Scientist: The target is phospholipase D from Serratia plymuthica: MPAAQANTSVVTGFSPNGEALRLVIGTIASANTRVDVAAYTFTSKPVAEALVNALRRGVQVRVVADYKQNADRYSAITFLANQGVAVRLNDKYLAQHNKFLIVDSVTVQTGSFNYSSAASYKNAENVIVLLNAPGVASDYQSTFDQLWAEGQQVNKTY

The starting minibinder is: DDDDDDDDDFDEYERFKKLFGMTIKEFRKAAEEYAKKSEELLKKNGMSPLELFQFFFKFLDKYNN

In silico complex, binder last:
């Protein structure tokens, strides 16, 4: 018998019935030390609020998002930056199309869910959350770190 | 691209209220209280990531009562 692994828990949820949004927000709310987000479209006010609440709790919060998709003032990117969240835009790819977040180096949320109202309430989406999965989290962290290093900082506008 | 999720006619705040049973402003307050309570429980008992995740949703239910 190999040594017992810490138990990984997997939770799934779907849009448009609100399950997916609840899982994303709950995953962020569970953070004690760090949340790193890779996003394609980021326009969701509830998700942005959850990240800002985490920041106010003392959690380190970083967001890297696609440049072209989020250059418009209608994105939540400016709001996040103005609230003090560390935000970068990545323009190295045709699309930075990832949609995942990593919590406390052990938890990953991924799936089809853009961080947007339509993904929350209009689109058919899937979300999976892997809780206490440090190996998976390490793989996603490596990808996040590369996207972050390639990104350009978004400065406060207020 | 169909990934464009925001629409001027769409009222995200009303949809949020239907889903969570509270306004975004009320949710922000509840999240602050959750953070204090979860910190207390972590110090006393320790909690796994799953337990903390589940506690958030149970807290929201109790907060509205």
């Amino acid at each position: 018998m190999p040594a017992a692994q810490a138990n990984t828990s997997v939770v799934t949820g779907f849009s448009p019935n609100g399950e997916a949004l609840r899982l994303v927000i709950g995953t962020i709310a569970s953070a004690n030390t760090r949340v790193d987000v890779a996003a394609y479209t980021f326009t969701s006010k509830p998700v942005a609020e959850a990240l800002v609440n985490a920041l106010r709790r003392g959690v380190q919060v970083r967001v890297v998002a696609d440049y072209k998709q989020n250059a418009d003032r209608y994105s939540a990117i400016t709001f996040l930056a103005n609230q003090g969240v560390a935000v970068r835009l990545n323009d190295k790819y045709l699309a930075q199309h990832n949609k995942f977040l990593i919590v406390d180096s052990v938890t990953v949320q991924t799936g089809s869910f853009n961080y947007s109202s339509a993904a929350s309430y209009k689109n058919a989406e899937n979300v999976i959350v892997l809780l206490n999965a440090p190996g998976v989290a390490s793989d996603y962290q490596s990808t996040f770190d590369q996207l972050w290093a390639e990104g350009q900082q978004v400065n406060k506008t207020y | 691209d169909d990934d464009d999720d925001d629409d001027d006619d769409f009222d995200e705040y009303e949809r949020f209220k239907k889903l969570f049973g509270m306004t975004i402003k009320e949710f922000r307050k509840a999240a602050e209280e959750y953070a204090k309570k979860s910190e207390e429980l972590l110090k006393k008992n320790g909690m796994s990531p799953l337990e903390l995740f589940q506690f958030f949703f149970k807290f929201l239910d109790k907060y509205n009562n």

How does it sit?

Colleague: Binder helix 1 lies against target L21, R22, P46 and Y121. Helix 2 runs past target E49, N53 and R57, and helix 3 covers the target helix around G26. All structures and outcomes here are computed predictions, not measurements. Each mutant is compared with the template, the best design so far.

Scientist: Classify F16->L: affinity-enhancing, affinity-reducing or neutral?

Colleague: Predicted to be affinity-reducing. Binder F16, in helix 1, rests on target P46, and the mutant has no reliable pose. Aromatic rings pack well against proline, a fit leucine may not reproduce.

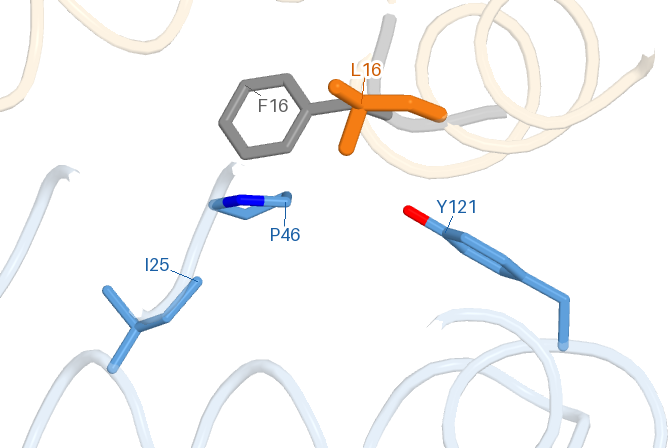
F16->L near target I25, P46 and Y121, with the old side chain gray, the new one orange and target residues blue. In every panel, a dashed line is a polar contact in that particular model; the description keeps to bonds found in a majority of the models.

Scientist: Is Y34->F predicted to improve on the template?

Colleague: No, roughly equal, so Y34 stays. This helix 2 tyrosine lies against target A29, which phenylalanine only grazes. The hydroxyl seems to add little in this template.

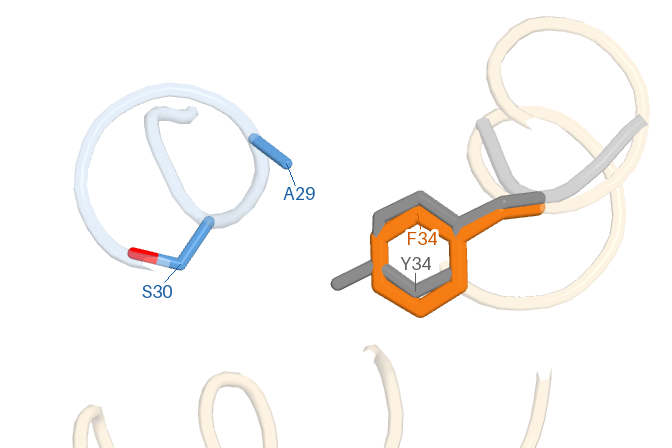
Y34->F beside target A29 and S30.

Scientist: Rate F16->V + L52->Y: helps, hurts or neutral?

Colleague: Hurts, by prediction. In the template, F16 meets target P46 and L52, in helix 3, meets target S30. The mutant cannot be placed confidently. Losing the F16 ring again is a plausible cause, but neither swap is isolated.

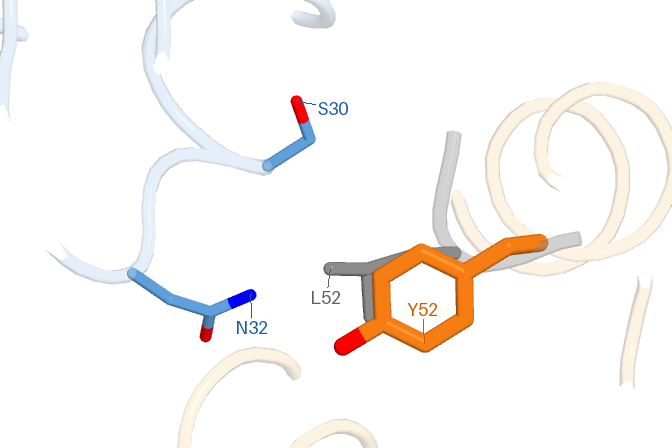
L52->Y beside target S30 and N32.

Scientist: Does A31->L + L60->M enhance binding?

Colleague: Yes, predicted binding improves greatly, and this becomes the template. In helix 2, L31 keeps alanine's contact with target N53 and adds a hydrogen bond to it from its backbone. Binder F27 gains target P46 and E49, although binder Y13 leaves target K45. Binder position 60 has no stable contact before or after. Leucine may fill space that alanine leaves open, but the credit belongs to the pair.

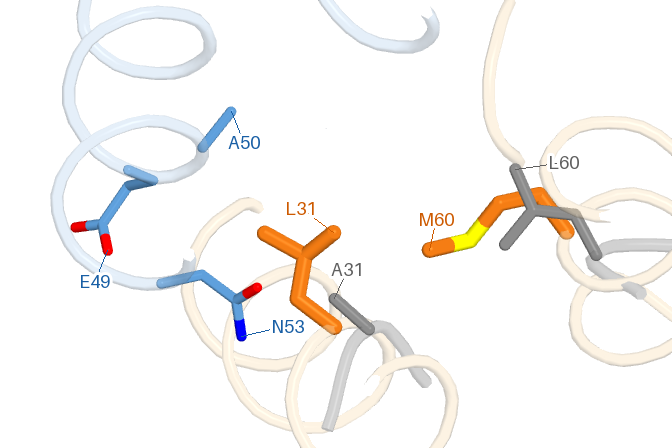
A31->L + L60->M, with target E49, A50 and N53.

Scientist: How would you classify F57->S?

Colleague: Affinity-reducing, as modelled. Binder F57, in helix 3, covers target R22, L23 and G26, while serine makes no lasting contact. Glycine leaves an open patch on a helix, which probably suits a broad ring better than a small polar group.

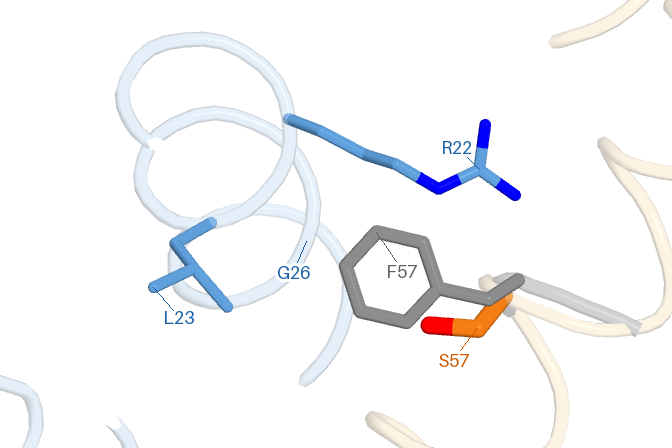
F57->S beside target R22, L23 and G26.

Scientist: Is E32->L expected to be an improvement?

Colleague: No, a large step backward. Binder E32, in helix 2, forms a salt bridge with target R56. Leucine cannot pair with that charge, which may explain why the mutant has no dependable pose.

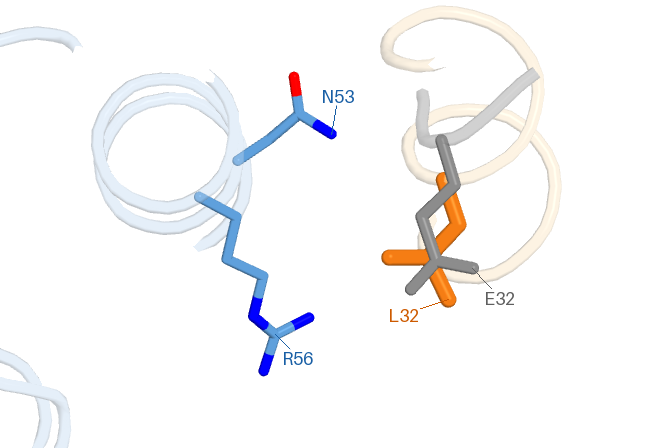
E32->L near target N53 and R56.

Scientist: Does A35->Y help, hurt or change nothing?

Colleague: It hurts predicted binding. Tyrosine keeps this helix 2 position against target R57 and even adds a hydrogen bond to it, but binder L31 loses its backbone bond to target N53. The bulky ring may disturb the helix's close fit.

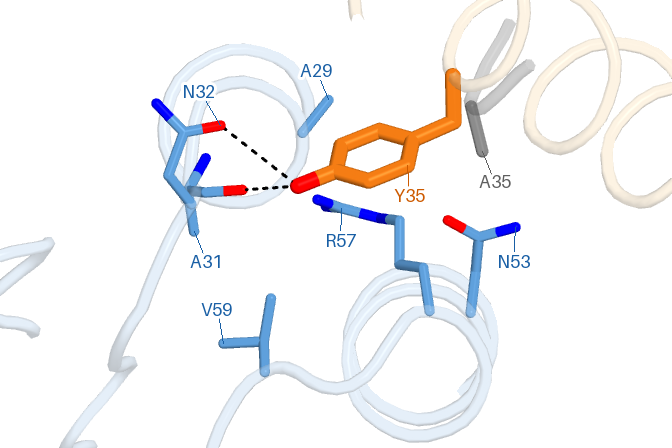
A35->Y among target A29, N32, N53 and R57.

Scientist: Does L31->Q enhance binding?

Colleague: No, it reduces predicted binding. Glutamine still touches target N53, but without the backbone bond. Binder F27 loses target P46 and E49, and binder Y34 loses a hydrogen bond to the backbone of target A29. New contacts from binder P49 to target L131 and N132 do not compensate. Nonpolar leucine appears to seat helix 2 better.

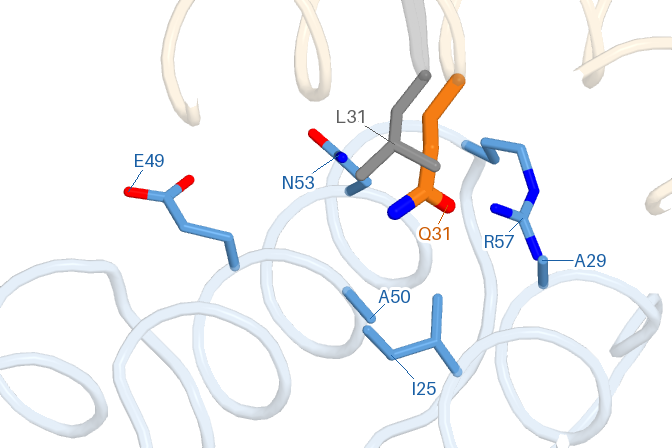
L31->Q among target I25, A29, E49 and N53.

Scientist: Classify E12->L + F53->W.

Colleague: Strongly affinity-reducing in the prediction, with no trustworthy pose. In the template, E12 in helix 1 touches target S117 and Y121, while F53 in helix 3 nestles among target L23, G26, T27 and L131. Leucine may suit the polar site poorly, or tryptophan may be too large; their effects cannot be separated.

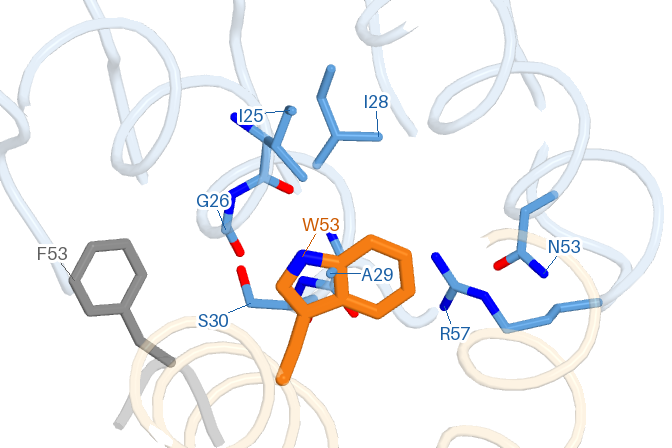
F53->W, with the mutant laid onto the earlier pose, near target I25, G26, A29 and S30.

Scientist: Is R15->E predicted to beat the template?

Colleague: Yes, an improvement, and it is carried forward. In helix 1, arginine lies against target Y121 and hydrogen-bonds to its backbone. Glutamate keeps only the packing, so the contacts don't explain the gain. A negative charge might be more welcome near target K122, but that is conjecture.

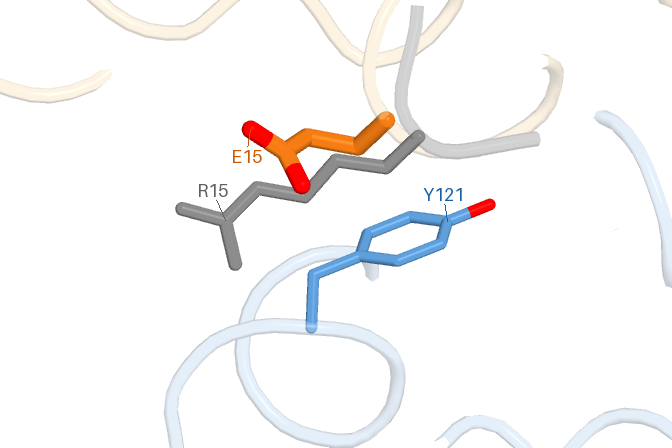
R15->E beside target Y121.

Scientist: How do you rate F16->Y + Y34->T?

Colleague: It hurts modelled binding badly. Binder Y16 keeps target P46 and adds L21, and binder E12 and Y13 also reach that proline. Binder T34 still touches target A29 but loses the hydrogen bond. Binder L31 loses its bond to target N53, and binder F20 leaves target I25. Since phenylalanine is tolerated at 34 in the starting design, the missing ring may matter more than the missing bond, though Y16 could also be responsible.

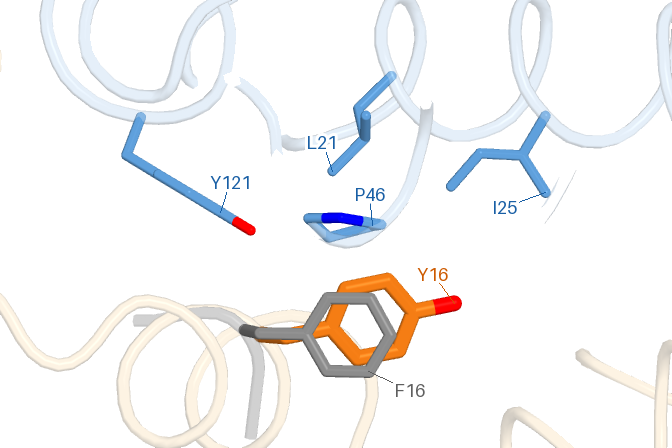
F16->Y among target L21, I25, P46 and Y121.

Scientist: On this template, does F57->S enhance binding?

Colleague: No, predicted binding drops sharply. The ring's hold on target R22, L23 and G26 shrinks to a faint brush with R22, and binder F20 loses target I25. The damage appears to spread to helix 1.

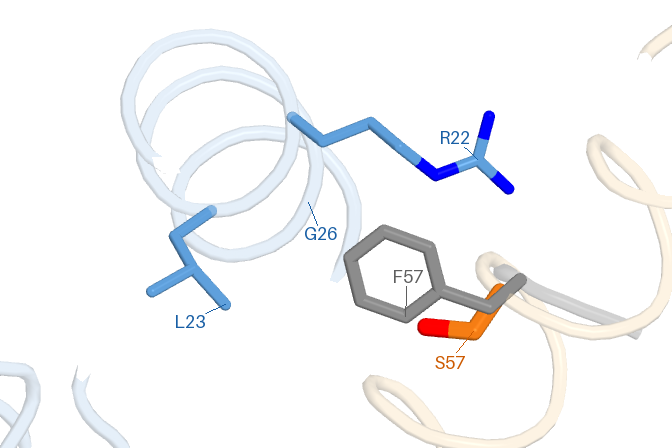
F57->S with target R22, L23 and G26.

Scientist: And how does D3->K classify?

Colleague: Neutral for predicted affinity, so D3 stays. Neither residue, in the binder's acidic opening loop, holds a contact with the target. Binder D9 gains a salt bridge to target K45 without evident benefit.

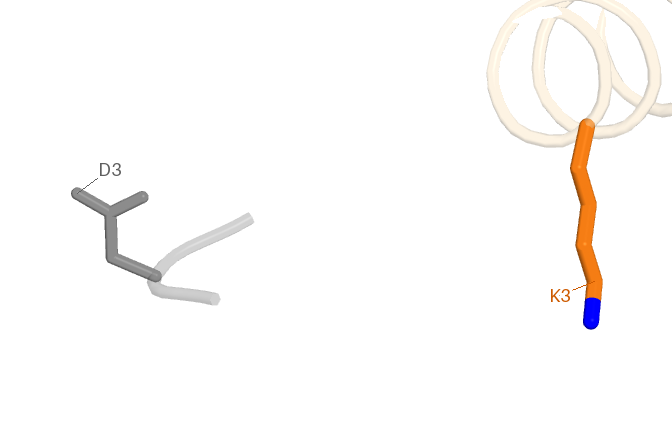
D3->K, with the old binder laid onto the new pose and no target residue close enough to draw.

Scientist: Is L19->M an improvement in the predictions?

Colleague: Yes, and it joins the template. Methionine, in helix 1, keeps target G18 and Y121, adds L21, and hydrogen-bonds through its backbone to target R22. The salt bridge from binder E32 to target R56 reappears, while that from binder D61 to target R22 goes. The longer, flexible chain probably follows this surface better than branched leucine.

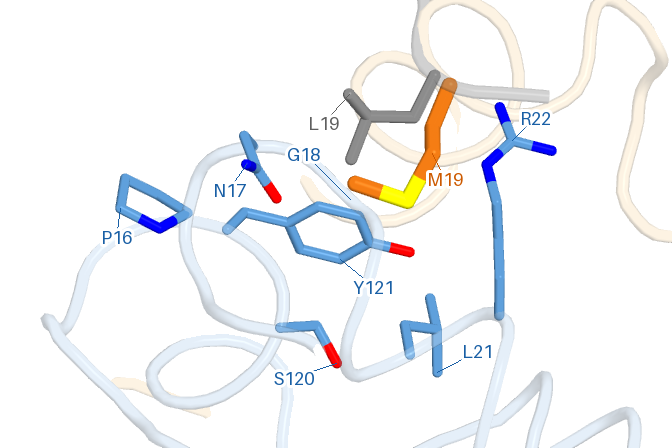
L19->M among target G18, L21, R22 and Y121.

Scientist: With M19 in place, does F57->S help or hurt?

Colleague: It hurts computed binding severely. Serine has no stable contact where the ring covers target R22, L23 and G26. Binder M19 loses target L21 and binder F20 loses target I25, though binder L50 gains target L131. Again, F57 seems to support the packing of helix 1.

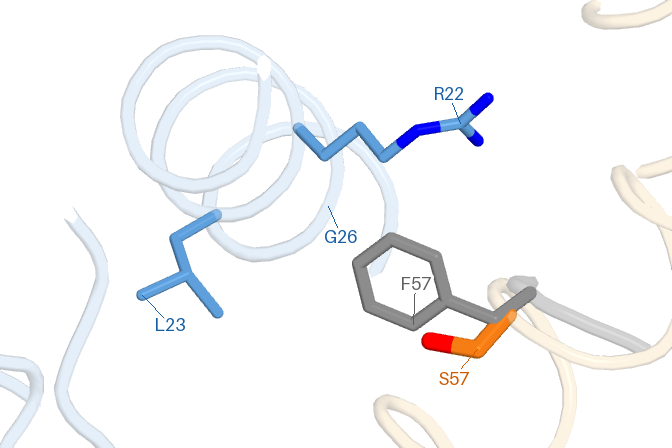
F57->S near target R22, L23 and G26.

Scientist: Does E15->Q + F27->P enhance binding?

Colleague: No, it greatly reduces predicted binding, and the pose is uncertain. In the template, E15 touches target Y121 and F27 spans target I25, P46 and E49. Proline removes that ring and may break helix 2, while glutamine removes a charge. Either could contribute.

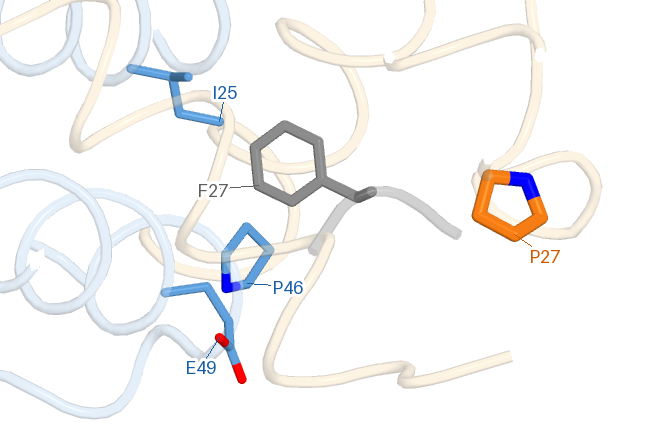
F27->P, with the mutant laid onto the earlier pose, near target I25, P46 and E49.

Scientist: Which design is best overall?

Colleague: The one carrying R15->E + L19->M + A31->L + L60->M, predicted to bind far better than the start, with a confidently modelled interface: DDDDDDDDDFDEYEEFKKMFGMTIKEFRKALEEYAKKSEELLKKNGMSPLELFQFFFKFMDKYNN

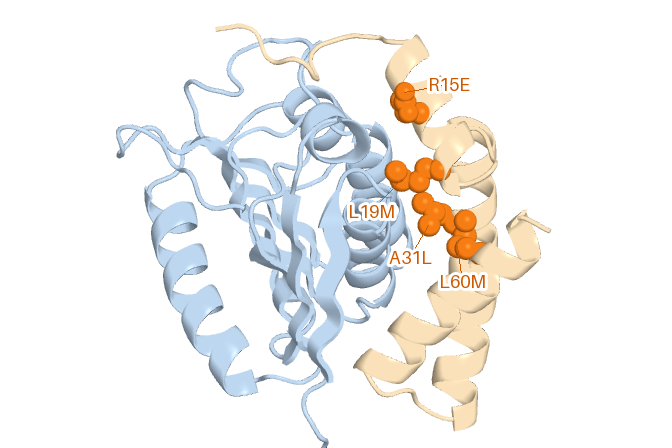
The final complex, with the target pale blue, the binder pale orange and side chains that differ from the start as orange spheres.

Scientist: So what does this target want from a binder?

Colleague: The predictions favor a nonpolar core: binder F57 over target R22, L23 and G26, binder F16 on target P46, a flexible M19 reaching target L21, and leucine at 31 against target N53. Binder F20, F27, F53 and F56 complete the cover around target I25 and G26, though none is tested alone. At the edges, they favor glutamate at binder 32 for target R56, glutamate over arginine at 15, a small residue at 35 and probably a ring at 34.

They argue against shrinking binder F16 or F57, making 31 polar, removing the charge at 32 or crowding 35, and probably against proline in helix 2. An added hydrogen bond or salt bridge alone does not ensure a predicted gain.